# Side-chain changes in a nanobody against an Anayavirus recombinase-domain protein

An arginine on a β-strand, next to a valine and near a glycine-rich loop, gave this site its character. The target was a resolvase/invertase-type recombinase catalytic domain-containing protein from Anayavirus, and the binder was a 124-residue nanobody. All structures and binding effects described here were predicted by computation, and none was measured.

Target sequence: MSEAVIELKADRQHGLTTALLDVALANARRGDLVVFWSPSSRESAEAFRMSRQLLDRQVVRVCAANGNQYVDYGSGGRVQFVWGRSREDVLCDTRTCGAAVYVFDDDHGSGAHIVRRNAMRDTRERARYF

Starting nanobody: QVQLVESGGGLVQTGDSLRLSCAASGRTSDIDSMGWFRQAPGKERELVAAIYFEVDYTYYADFAKGRFTISRDNAKNMLYLRMSSLKPEDTAVYYCAARDKSSTRPYWRYYGYWGQGTQVTVSS

Numbering runs sequentially along each chain and follows no antibody scheme. In the starting model, that arginine, target R61, hydrogen-bonded to the backbone of the binder's CDR3 loop, while CDR2 lay against target Q58, V60, G74 and S75. Each step changed the running best and was compared with it.

## Step 1: S103D

Replacing serine with aspartate in CDR3 gave a predicted gain, and S103D was carried forward. Both residues hydrogen-bonded to target R61 through their backbone, while binder W108 lost its bond to the backbone of target G76. These contacts do not explain the gain. A negative charge may have suited the arginine-rich surroundings, although D103 formed no salt bridge.

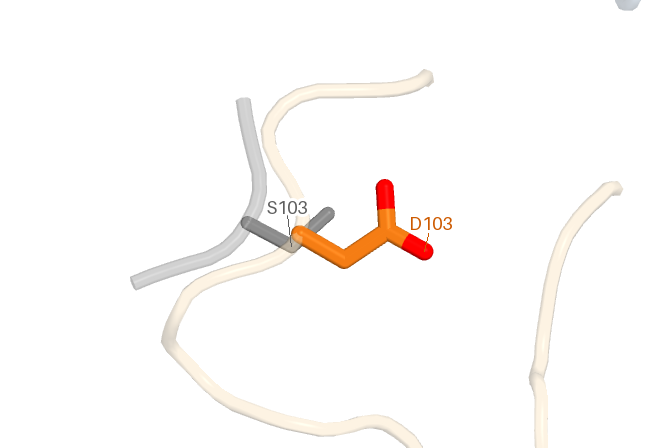
S103D is shown with the old side chain in gray and the new in orange; target residues, otherwise blue, are too distant to appear. Here and below, any dashes link polar atoms that lie close in one sampled model; the text counts only contacts that most of the models share.

## Step 2: Y107R and Y110F

Together, these CDR3 changes came out far behind in the prediction and were dropped. Binder Y107 had rested against target V60, R61 and D72, whereas Y110 had no consistent partner. The variant could not be placed reliably. Swapping a ring for a positive charge beside R61 is the likelier cause, but the pair did not separate the effects.

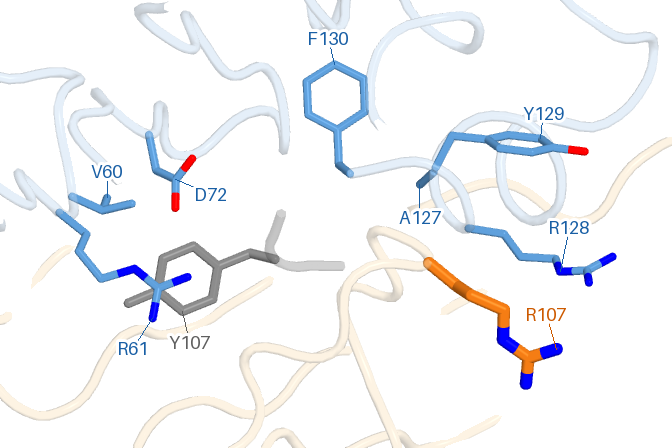
Y107R is overlaid on the earlier pose, with target V60, R61, D72 and A127 through F130.

## Step 3: R109D

This charge reversal in CDR3 brought a large predicted loss, so arginine stayed. Binder R109 had hydrogen-bonded to the backbone of target G31 and leaned on L33, and the variant had no dependable pose. Aspartate is short and cannot donate a side-chain hydrogen bond to a carbonyl, so it probably could fill neither role.

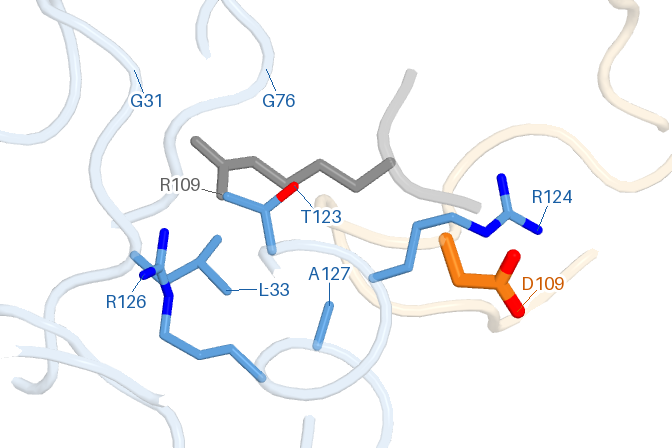
R109D is superimposed on the earlier pose, among target residues including G31, L33 and G76.

## Step 4: V55W

Tryptophan at this CDR2 position fell far behind the running best in the prediction and was discarded. Binder V55 had made a compact hydrophobic contact with target V60. No trustworthy arrangement emerged for the variant, suggesting that the indole was too bulky for a spot that valine fitted.

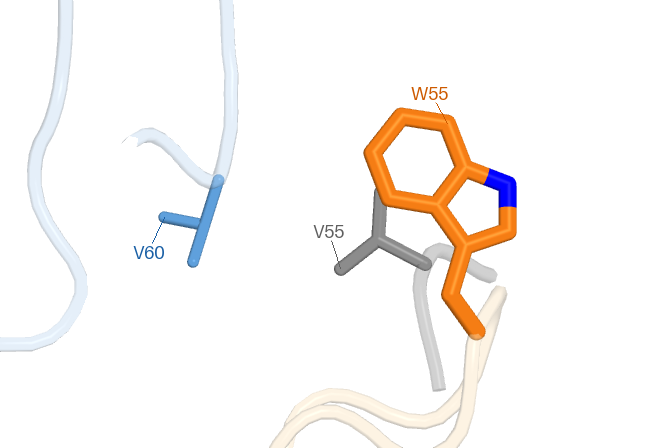
V55W appears beside target V60.

## Step 5: Y52P

A large predicted loss followed Y52P in CDR2, and tyrosine was retained. Binder Y52 had touched target V60 and G74 and hydrogen-bonded to the G74 backbone. With proline, the binder's placement became uncertain. Proline offers neither an aromatic face nor a hydroxyl, and it may also have distorted the loop.

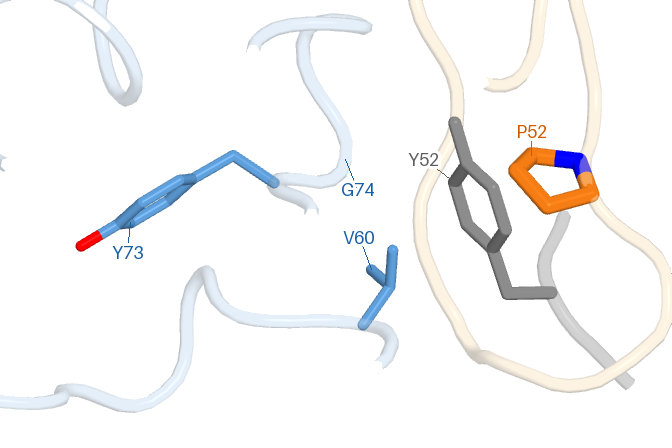
Y52P is drawn with target V60, Y73 and G74.

## Step 6: Y59R

The prediction put Y59R, also in CDR2, far behind, leaving the running best unchanged. Binder Y59 had covered target G74 and S75, and the arginine variant found no convincing fit. Such small residues leave the backbone exposed, and a flat ring plausibly covered it better than a flexible, charged chain could.

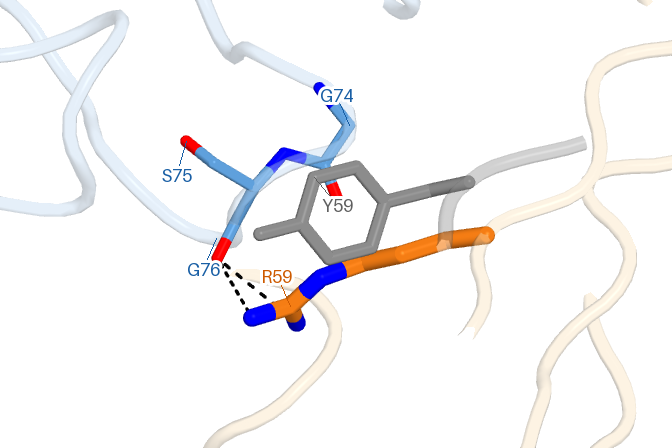
Y59R is shown near target G74, S75 and G76.

## Step 7: D103Y

Exchanging the new CDR3 aspartate for tyrosine produced a large predicted loss, so D103 remained. Its backbone had bonded to target R61, but the variant's contacts could not be assigned with confidence. Since serine had also supported the interface, lost charge alone seems an insufficient reason. The bulky ring may have disturbed the loop's shape.

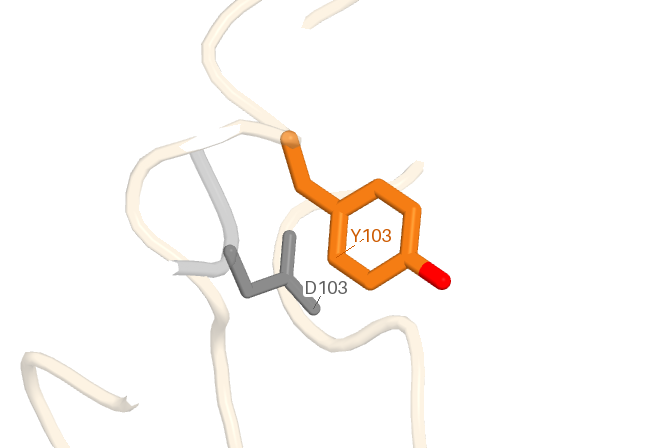
D103Y is shown with no target residue near enough to draw.

## Step 8: R105Y and Y110N

This CDR3 pair came out behind in the prediction and was set aside. The backbone of binder R105 had bonded to target R61, whereas Y105 only grazed R61, N68, Y70 and R78. Binder N110, unlike the unengaged Y110, formed a backbone-to-backbone hydrogen bond with target Y129.

The pose shifted, and binder Y107 gained a backbone bond to target R78 and contact with Q80 and R95. Meanwhile, binder T104 and P106 lost their hold on R78. The new contacts apparently did not repay the old ones, though neither change can be blamed alone.

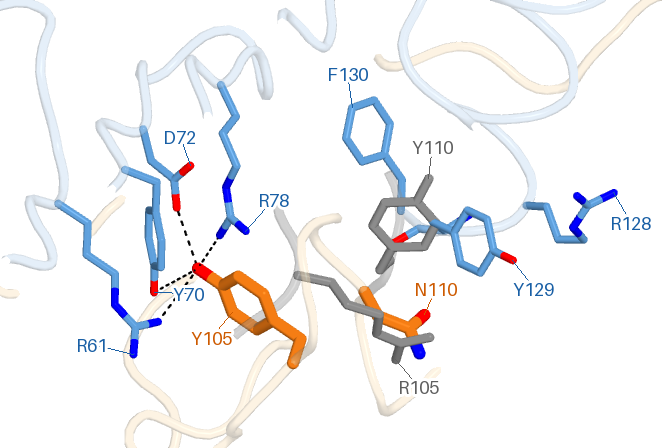
R105Y and Y110N appear with target residues including R61, Y70, R78 and Y129.

## Step 9: P106G

Glycine in place of the CDR3 proline was a predicted loss and was not kept. Binder P106 had sat against target L33 and R78, while G106 merely brushed T94 and R95 in a shifted pose. Binder Y107 gained a backbone bond to target R78 and contact with Q80 and V82, and binder R99 moved away from the like-charged target R61. However, CDR2 loosened, with Y52 leaving target V60 and Y57 leaving target Q58. Proline's rigidity had probably helped both loops fit at once.

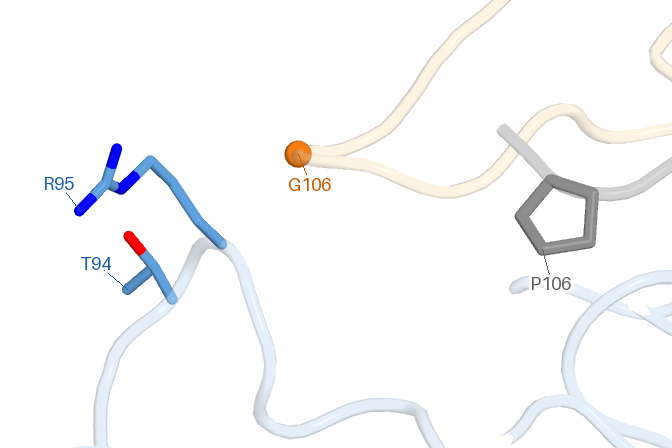
P106G is shown by target T94 and R95, with the old binder overlaid on the new pose.

## Step 10: W108K

Lysine at this CDR3 position came out ahead in the prediction and joined the running best. Binder W108 had contacted target G76 and bonded to the S75 backbone. In a shifted pose, K108 kept the G76 contact, added a backbone-to-backbone bond there, lay against L33 and hydrogen-bonded to the G31 backbone. Binder Y110 also gained contact with target F130 and a bond to its backbone. Lysine seems to have suited this spot by combining a slender hydrocarbon stem with a hydrogen-bond donor at its tip.

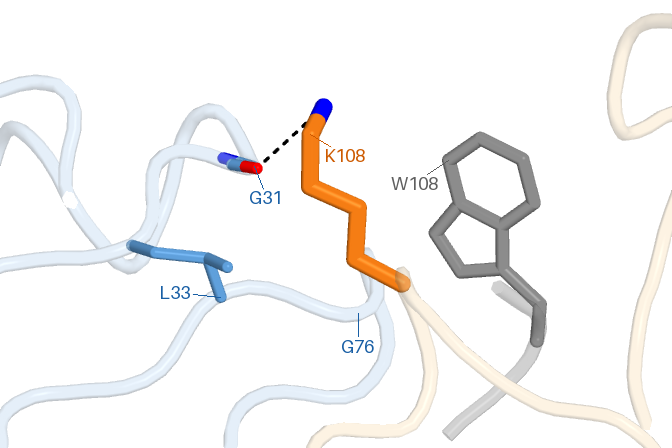
W108K is drawn with target G31, L33 and G76, with the old binder superimposed on the new pose.

## Step 11: Y59K

In CDR2, Y59K led to a large predicted loss and was rejected. Binder Y59 had still been lying over target G74 and S75, and no reliable pose was found without it. Taken with Y59R, this suggests that a long cationic chain was a poor substitute for the ring.

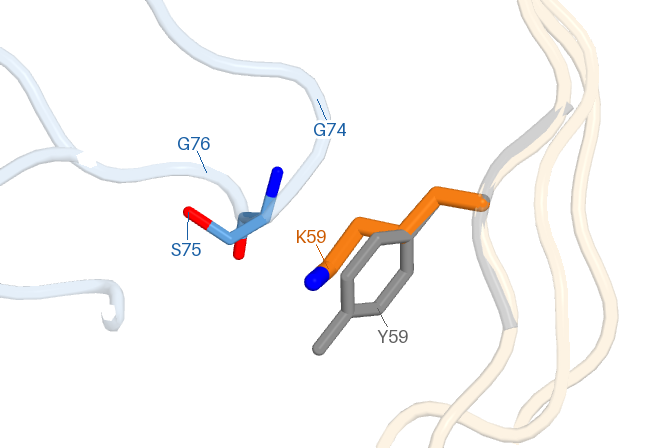
Y59K is laid onto the earlier pose beside target G74, S75 and G76.

## Step 12: T104M

The methionine variant finished far behind in the prediction, and CDR3 kept its threonine. Both residues made the same backbone hydrogen bond to target R78, so the contacts leave the loss unexplained. Threonine's short, β-branched side chain may have supported a loop shape that methionine did not.

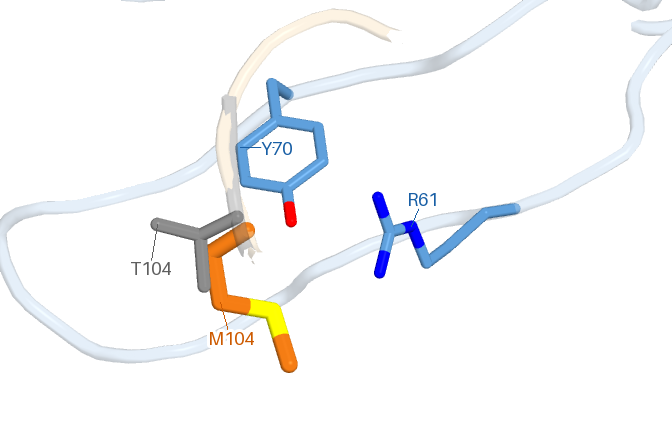
T104M appears with target R61 and Y70.

## Step 13: Y52N

Asparagine at this CDR2 position meant a large predicted loss, and the running best stood. Binder Y52 had spanned target V60 and G74 while bonding to the G74 backbone; the variant could not be positioned with confidence. Asparagine can form hydrogen bonds, so this result and Y52P together point to a need for tyrosine's reach and ring surface.

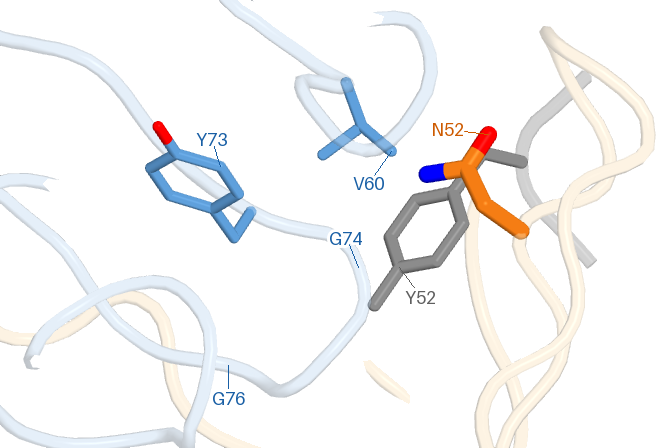
Y52N is shown with target V60, Y73, G74 and G76.

## Step 14: Y107F

Removing the hydroxyl from this CDR3 tyrosine gave a predicted loss, so Y107 stayed. Binder F107 met target V60, R61 and D72 just as tyrosine had, leaving no clear explanation in the contacts. The hydroxyl may have suited the charged surroundings of R61 and D72.

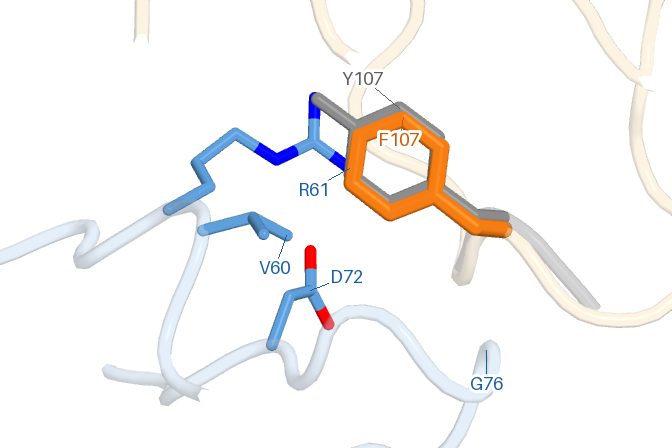
Y107F is drawn among target V60, R61, D72 and G76.

## Step 15: R99K and R109G

These CDR3 changes together came out ahead in the prediction, and both were carried forward. Binder K99, like R99, remained close to the positive charge of target R61. Binder R109 had by now been touching target L33 and bonding to the G98 backbone, but near the like-charged R121. G109 made no lasting contact.

Relief of that repulsion may have helped, although neither change was tested alone. Unlike in step 3, binder K108 now engaged target G31 and L33, which may have made R109 dispensable.

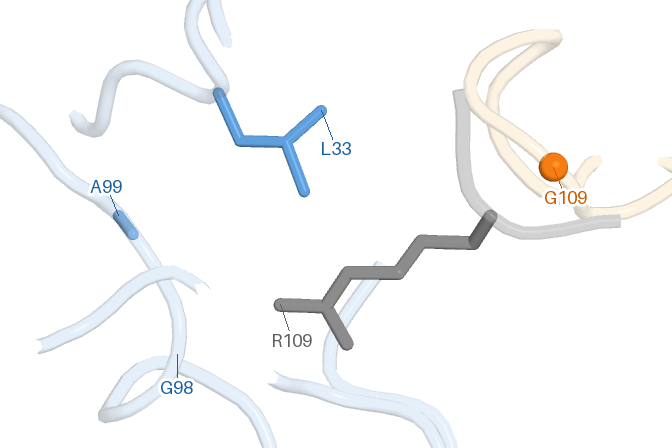
R109G is shown with target L33, G98 and A99.

## Step 16: Y110F

On its own, this CDR3 change came out about level in the prediction and was not adopted. Binder Y110 had only skimmed target T123, and F110 made similarly faint contact with L33. The hydroxyl evidently mattered little in this design.

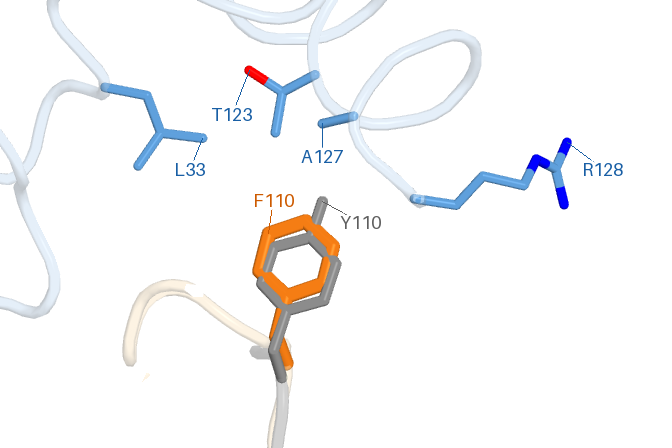
Y110F appears with target L33, T123, A127 and R128.

## The resulting design

The overall best carried R99K, S103D, W108K and R109G. It came out far ahead of the starting nanobody in the prediction, with moderate confidence in its modelled interface.

Final nanobody: QVQLVESGGGLVQTGDSLRLSCAASGRTSDIDSMGWFRQAPGKERELVAAIYFEVDYTYYADFAKGRFTISRDNAKNMLYLRMSSLKPEDTAVYYCAAKDKSDTRPYKGYYGYWGQGTQVTVSS

In this model, binder framework residue E44 formed a salt bridge with target R121. Binder R105 also lay against target R128, and binder P106 against target F130.

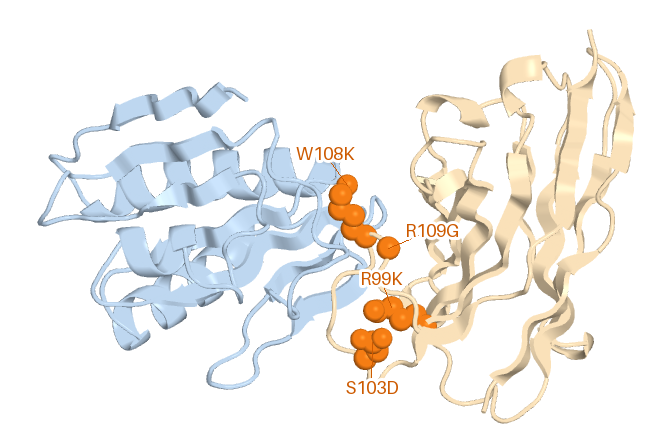
The whole final complex shows the target in pale blue, the binder in pale orange and the changed side chains as orange spheres.

## What this target wants from a binder

In CDR2, the predictions favored tyrosines at binder positions 52 and 59 over the target's V60, G74 and S75 patch, with a compact valine at 55. Binder Y57 shared this surface but was never varied.

In CDR3, they favored aspartate at 103, threonine at 104 and proline at 106, in a stretch whose backbone bonded to target R61 and R78. Tyrosine was preferred at 107, against target V60, R61 and D72, and lysine at 108, reaching target G31, L33 and G76. With K108 present, lysine at 99 and glycine at 109 were favored as a pair, while 110 accepted tyrosine or phenylalanine.

The predictions argued against larger side chains at binder positions 55, 103 and 104, loss of the tyrosines at 52, 59 and 107, glycine at 106 and, at least before K108 was present, aspartate at 109.